User: The target is a KTSC domain-containing protein from Acinetobacter, and the binder is a minibinder of 71 residues. What does the site look like?
Target sequence: MKSTKYDWSNVPAQINWIATDQGDIELHFTEKPYIAHDIFWCVSHEAFLVAMHSPSQFRGNWKDSLEQRPEEQSQ
Starting binder: QNYIPTEALKRRLDFLFNTTKEAADEGDFDVAETGFELLVQVFNSASKPENKRLALKAVERAAEYIERAQQ

Co-folded model of the target and the binder:
Amino acid sequence: MKSTKYDWSNVPAQINWIATDQGDIELHFTEKPYIAHDIFWCVSHEAFLVAMHSPSQFRGNWKDSLEQRPEEQSQ
Amino acid sequence: QNYIPTEALKRRLDFLFNTTKEAADEGDFDVAETGFELLVQVFNSASKPENKRLALKAVERAAEYIERAQQ
């Protein structure tokens, strides 16, 4: 059984990555973010469409919070 | 959804501003600069007028704080 860190069912299609910052804010990104300074989830400034939720759906270490949009399974 | 809820935005701004301020206080200006750039990204992504005003205020205060810490 597959499980995900986040519920993707209502996330706009251009959002391909979700992560959770140290402040428990769920961040939605169009491009893959990276961790800077062991403190921040960052993206380049050309590549953001940021939606935010508080609290985040993810429970755990914020550095492990990154997830790529699941692909639909082909058959 | 195109809207960023104001409550989530405030919490994000608080985290970014406080972390930027603490880094500047400690003389860690690489960290402070990154926190500042993320505040600017929040401002750029905010569309609601209230959200843009809150983010702009955080950006302006962070810039002042970094400038004073470098003197």

Model: The site is mostly strand surface. The target's Ile25, Leu27, Ile39, Phe40 and Met52 make it greasy, while Asp21 and Glu46 add negative charge and His37 a polar spot. The binder covers it with an N-terminal loop and two helices. Helix 1 brings Arg11, Arg12, Phe15 and Leu16, and helix 2 brings Val31, Thr34, Leu38 and Gln41. Structures and binding outcomes alike are computed by a structure prediction model here, not measured.

User: Start with serine in place of Asp14, on helix 1 of the binder. Asp14 has no steady contact with the target. Assess whether this edit damages binding.

Model: It doesn't; predicted binding is stable, and the starting design remains the current lead. Ser14 touches nothing on the target either. Nearby, the binder's Arg11 gains a hydrogen bond to the backbone of the target's Gly23, while Arg12 loses its packing on Ile25. A residue that never meets the target probably has little to lose.

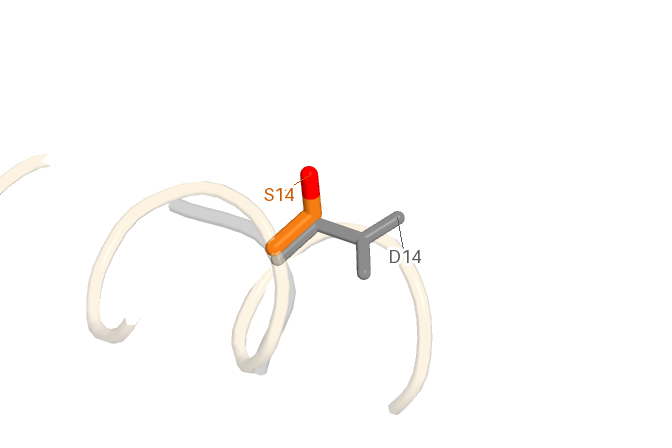
Serine in place of Asp14, with the old side chain gray and the new one orange; target residues are blue in these close-ups, but none is near enough to be drawn here. Dashes in these pictures mark polar contacts in a single prediction; the text counts only contacts that most of the models share.

User: Next is threonine in place of Val31, on helix 2. Val31 packs against the target's His37, Ile39 and Phe40. Does this edit push the affinity up or down?

Model: Neither direction, by the prediction, so the current lead stays. Thr31 still packs on His37 and Phe40 and adds a hydrogen bond to His37, but gives up Ile39. The two side chains are similar in size, and the new polar contact may offset the lost greasy one.

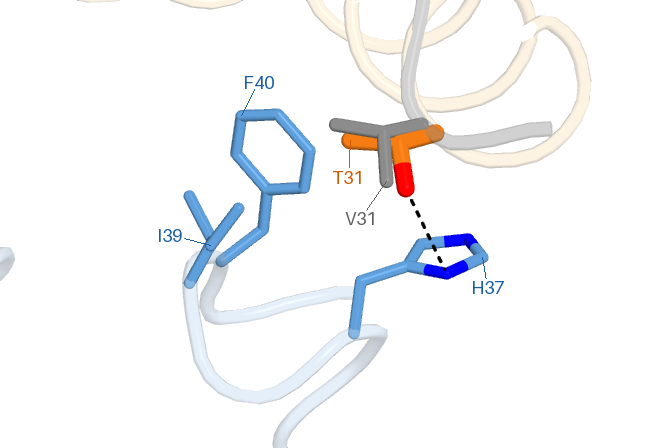
Threonine in place of Val31, beside the target's His37, Ile39 and Phe40.

User: Now glutamate in place of Lys21, near the end of helix 1, where the lysine has no steady target contact. Is this variant an upgrade or a downgrade?

Model: Neither; it is predicted to be a sideways move, and the lead is unchanged. Glu21 makes no steady contact either. The binder's Ser45 picks up a hydrogen bond to the backbone of the target's Leu49, with no visible benefit. Even a reversed charge seems tolerated this far from the target.

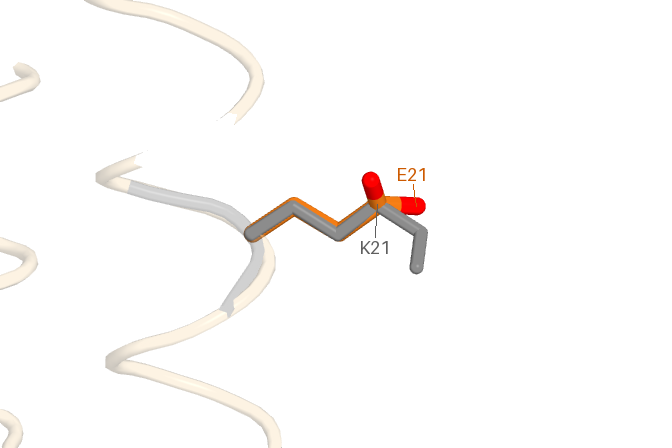
Glutamate in place of Lys21, with no target residue near enough to be drawn.

User: The next variant has three edits: leucine in place of Pro5 in the loop, leucine in place of Phe15 on helix 1, and asparagine in place of Leu38 on helix 2. Pro5 only grazes the target's Met52, Phe15 packs on Gln22 and Phe40, and Leu38 packs on Phe40 and Cys42. I'm tempted to drop it. Would that mean missing a better binder?

Model: No, drop it; binding is predicted to decline, and the lead stays. Leu5 now packs on the target's His53, but Leu15 has only slight contact with Asp21 and Gly23, and Asn38 only brushes Phe40, Trp41 and Cys42. Val31 also loses Ile39. Less greasy contact around Phe40 is a likely reason, though the three edits can't be separated.

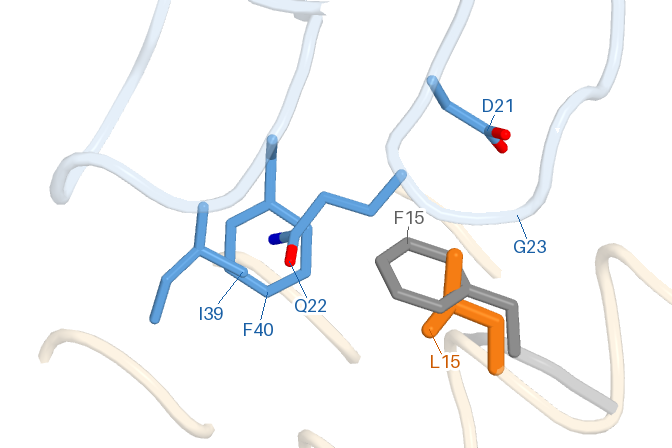
Leucine in place of Phe15, with the target's Asp21, Gln22, Gly23, Ile39 and Phe40.

User: Another triple: threonine in place of Arg12, proline in place of Phe15, and alanine in place of Val31. Arg12 forms a salt bridge with the target's Asp21 and packs on Ile25, Leu27 and Met52; Phe15 and Val31 have the contacts already described. Is it better, worse, or the same as the current lead?

Model: Much worse, according to the prediction, so the lead stays. The model settles on no trustworthy placement, which leaves no new contacts to read. Proline tends to disrupt helices, and the variant also loses the charge facing Asp21. Either could contribute, but the edits came together.

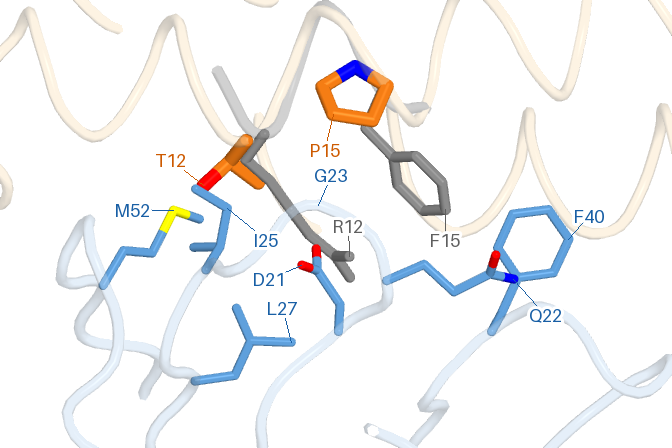
Threonine in place of Arg12 and proline in place of Phe15, laid onto the earlier design's pose, near the target's Asp21, Phe40 and Met52.

User: Consider lysine in place of Arg11, on helix 1. The arginine packs on the target's Ile25 and hydrogen-bonds to Ser54. Assess whether the edit damages binding.

Model: It doesn't; binding is predicted to hold steady, and the lead stays. Lys11 keeps both contacts, and Ser45 gains a hydrogen bond to the backbone of the target's Leu49. Lysine is also long and positively charged, which probably explains the easy swap.

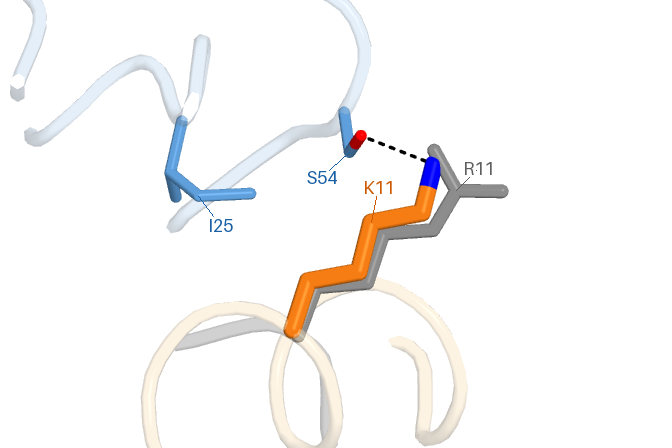
Lysine in place of Arg11, beside the target's Ile25 and Ser54.

User: Now that same lysine in place of Arg11 is joined by alanine in place of Ser45, at the end of helix 2, and lysine in place of Gln70, on helix 3. Ser45 lightly touches the target's Phe48 and Val50, and Gln70 has no steady contact. Up or down?

Model: Up, by the prediction, and this variant becomes the current lead. Lys11 keeps its contacts with Ile25 and Ser54, Ala45 grazes Leu49, and Lys70 stays clear of the target. Since the Arg11 edit alone changed little, the gain seems to need one or both of the others. The contacts don't show which, or why.

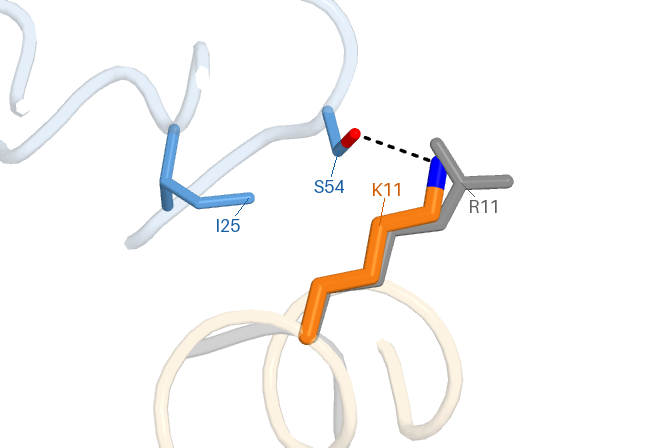
Lysine in place of Arg11, beside the target's Ile25 and Ser54.

User: On that lead, take methionine in place of Tyr3, in the N-terminal loop. Tyr3 pairs backbone to backbone with the target's Met52. Upgrade or downgrade?

Model: A predicted upgrade, so methionine at position 3 is carried forward. Oddly, the backbone pairing disappears and Met3 shows no steady contact with the target. The contacts therefore don't explain the gain.

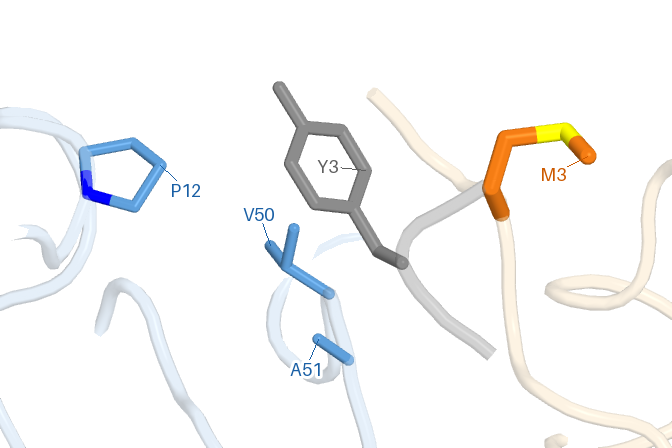
Methionine in place of Tyr3, near the target's Pro12, Val50 and Ala51.

User: Next come isoleucine in place of Pro5, methionine in place of Lys11 and methionine in place of Phe15. Pro5 grazes the target's Met52, Lys11 holds Ile25 and Ser54, and Phe15 packs on Gln22 and Phe40. Would dropping this variant mean missing a better binder?

Model: No; it is predicted to bind far worse, and the lead stays. Ile5 still only grazes Met52. Met11 packs on Ser54 but loses the hydrogen bond and Ile25, while Met15 shifts to Asp21 and leaves Phe40. Losing a polar contact and an aromatic one may both matter, but the trio doesn't say how much each counts.

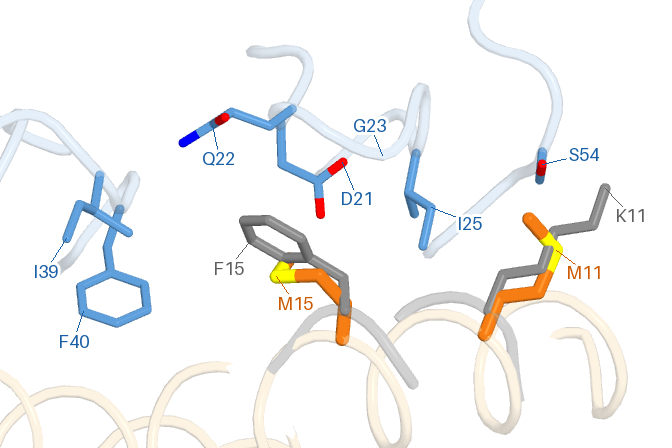
Methionine in place of Phe15 and of Lys11, with the target's Asp21, Ile25, Phe40 and Ser54 among the residues drawn.

User: Another set: tyrosine in place of Asn2 in the loop, histidine in place of Val31 and serine in place of Asn44, both on helix 2. Asn2 brushes the target's Val50, Val31 packs on His37, Ile39 and Phe40, and Asn44 packs on Glu46. Better, worse, or the same?

Model: Far worse, the model predicts, and the lead is kept. Yet Tyr2 gains packing on the target's Pro12, His28, Val50 and Ala51, plus a hydrogen bond to His28, and His31 keeps all three of valine's partners. Ser44 loses Glu46, and Arg12 loses Ile25. Those losses look too small to explain the drop, and no single edit can be blamed.

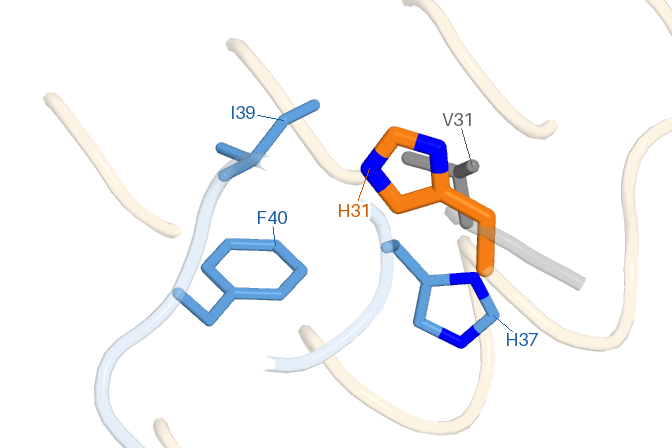
Histidine in place of Val31, beside the target's His37, Ile39 and Phe40.

User: What about valine in place of Gly35, on helix 2, where the glycine just touches the target's Phe40? Assess whether it damages binding.

Model: It does; predicted binding suffers badly, and the lead stays. Val35 packs on Phe40, but the hydrogen bond from the backbone of the binder's Asp30 to His37 is lost. There may be little room here for a side chain bigger than glycine's.

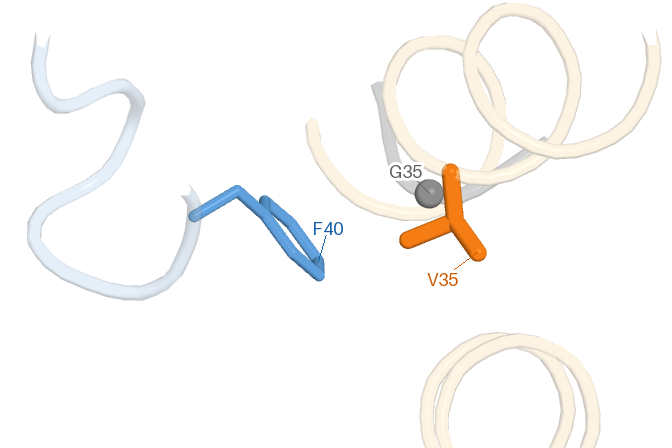
Valine in place of Gly35, beside the target's Phe40.

User: Now three on helix 1: isoleucine in place of Leu9, glutamate in place of Arg12 and valine in place of Phe15. Leu9 skims the target's Met52, Arg12 has its salt bridge with Asp21 and packs on Ile25, Leu27 and Met52, and Phe15 packs on Gln22 and Phe40. Up or down?

Model: Down, by the prediction, with the lead unchanged. Ile9 packs on Met52, but Glu12 sets a negative charge near the target's negative Asp21, and Val15 only skims Gly23 and Ile25. Charge repulsion is a plausible reason, though the smaller side chain at position 15 could share the blame.

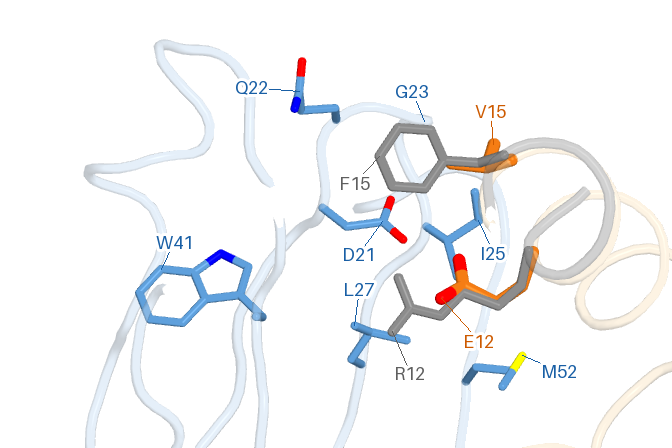
Glutamate in place of Arg12 and valine in place of Phe15, with the target's Asp21, Gly23, Ile25 and Met52 among the residues drawn.

User: Then leucine in place of Lys48, in the loop after helix 2, where the lysine has no steady target contact. Upgrade or downgrade?

Model: Neither; the two are predicted to bind about equally, and the lead stays. Leu48 also touches nothing steadily. Asp30 loses its backbone hydrogen bond to the target's His37, without a visible penalty. Position 48 is probably too remote to matter much.

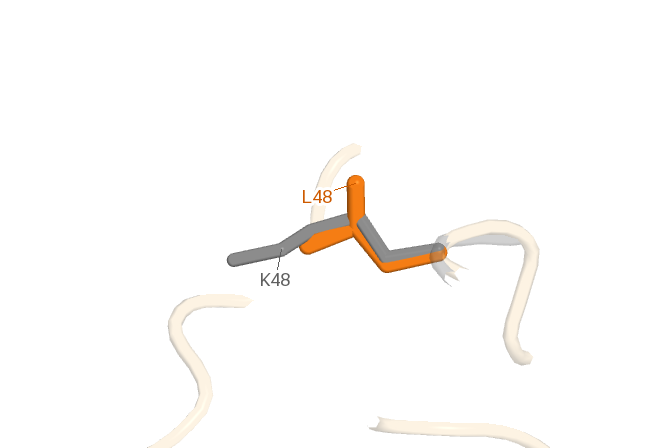
Leucine in place of Lys48, with no target residue near enough to be drawn.

User: Lysine in place of Pro5 comes alone this time; the proline only grazes the target's Met52. If I drop it, do I miss a better binder?

Model: No, it is predicted to bind about the same, so the lead stays. Lys5 makes the same faint contact with Met52, and Arg12 loses its packing on Ile25. With so little contact before or after, the small effect is unsurprising.

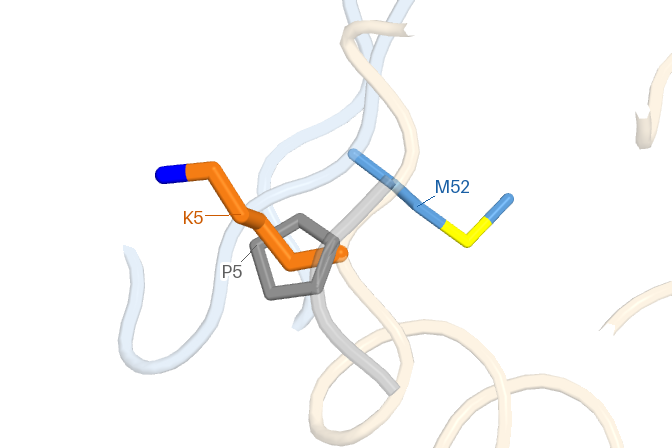
Lysine in place of Pro5, beside the target's Met52.

User: Next door is phenylalanine in place of Ile4, also in the loop. Ile4 packs on the target's Met52. Better, worse, or the same?

Model: Better, the model predicts, and Phe4 joins the current lead. It packs on the target's Leu49, Val50, Ala51 and Met52. Met3 now pairs backbone to backbone with Val50 and Met52 and packs on Ala51. A larger, aromatic side chain likely covers more of this greasy strand.

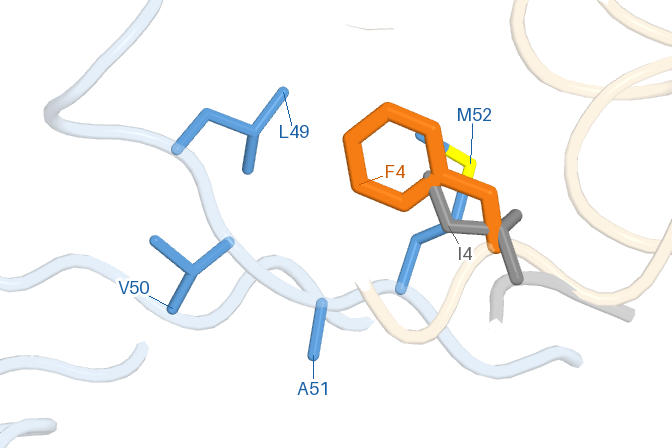
Phenylalanine in place of Ile4, beside the target's Leu49, Val50, Ala51 and Met52.

User: On the new lead, try tryptophan in place of Leu9, on helix 1, where the leucine lightly touches the target's Met52. Assess whether it damages binding.

Model: It does, severely, in the prediction, and the lead stays. Trp9 packs on Met52, but Asn2 loses Val50, and Met3 loses both its backbone bond to Val50 and its packing on Ala51. The bulky ring may crowd the neighboring loop.

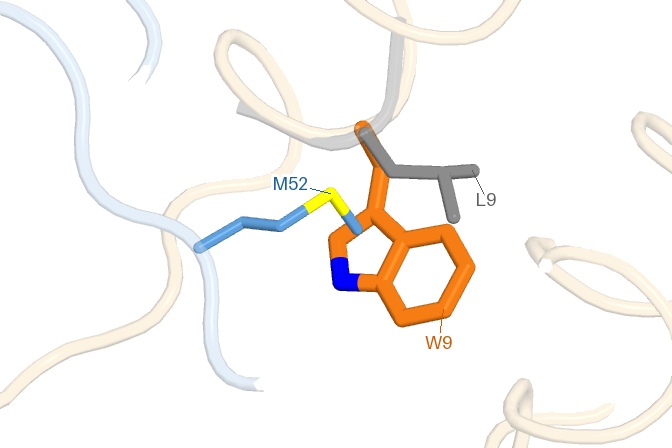
Tryptophan in place of Leu9, beside the target's Met52.

User: Back to helix 2, with glutamate in place of Gly35, which grazes the target's Phe40. Up or down?

Model: Down, and by a large margin in the prediction; the lead stays. Glu35 has no steady contact, and the whole binder is placed differently on the target. As with valine, size may be the problem, and here a charge is added beside a greasy patch.

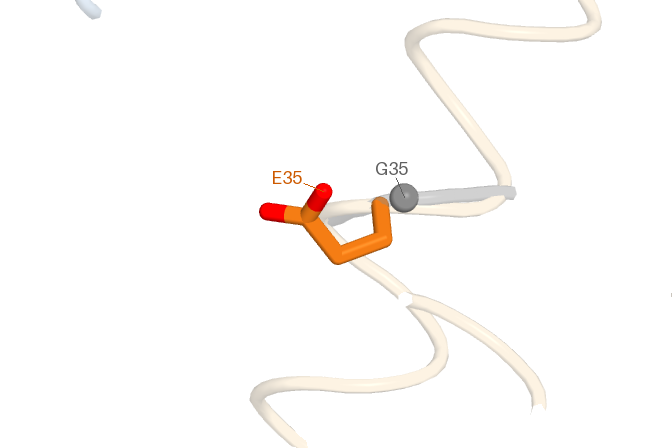
Glutamate in place of Gly35, with the old binder laid onto the new pose and no target residue near enough to be drawn.

User: And valine in place of Asn2, in the loop, where the asparagine packs on the target's Val50? Upgrade or downgrade?

Model: Neither; predicted binding is about the same, so the lead stands. Val2 also packs on Val50. Contact there seems available to either a polar or a greasy side chain of modest size.

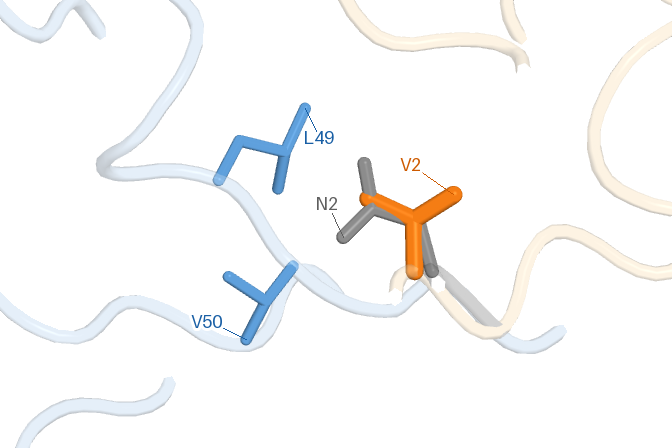
Valine in place of Asn2, beside the target's Leu49 and Val50.

User: Which design is the overall best, then?

Model: The one with methionine at position 3, phenylalanine at 4, lysine at 11, alanine at 45 and lysine at 70. It is predicted to bind far better than the starting design.
Final binder: QNMFPTEALKKRLDFLFNTTKEAADEGDFDVAETGFELLVQVFNAASKPENKRLALKAVERAAEYIERAKQ

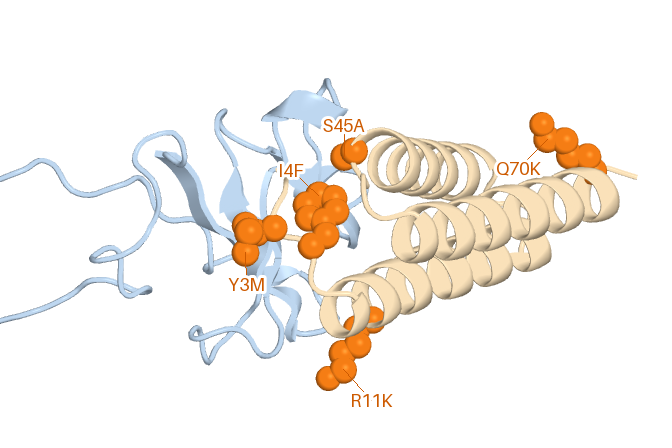
The whole final complex, with the target pale blue, the binder pale orange, and the side chains that differ from the start shown as orange spheres.

User: So what does this target want from a binder?

Model: The predictions favor a greasy N-terminal loop along the target's Leu49 to Met52, with a large aromatic at position 4. Methionine at 3 helps, for reasons the contacts leave open. On helix 1, position 11 suits a long, positive side chain that reaches Ile25 and Ser54, and position 12 a positive one facing Asp21. Phenylalanine at 15 is worth keeping against Phe40. Every loss at 12 or 15 came in a combination, as did the one at 11, so those lessons are tentative. On helix 2, position 31 accepts valine or threonine beside His37 and Phe40, and a greasy residue at 38 looks sensible, though it was tested only in a group.

The clearest warnings come from single edits: keep glycine at 35, and avoid tryptophan at 9. Positions 14, 21 and 48, away from the target, tolerate change but offer no predicted gain from the edits tried. More contact isn't a guarantee either, since valine at 35 and tryptophan at 9 both add packing and still fare much worse.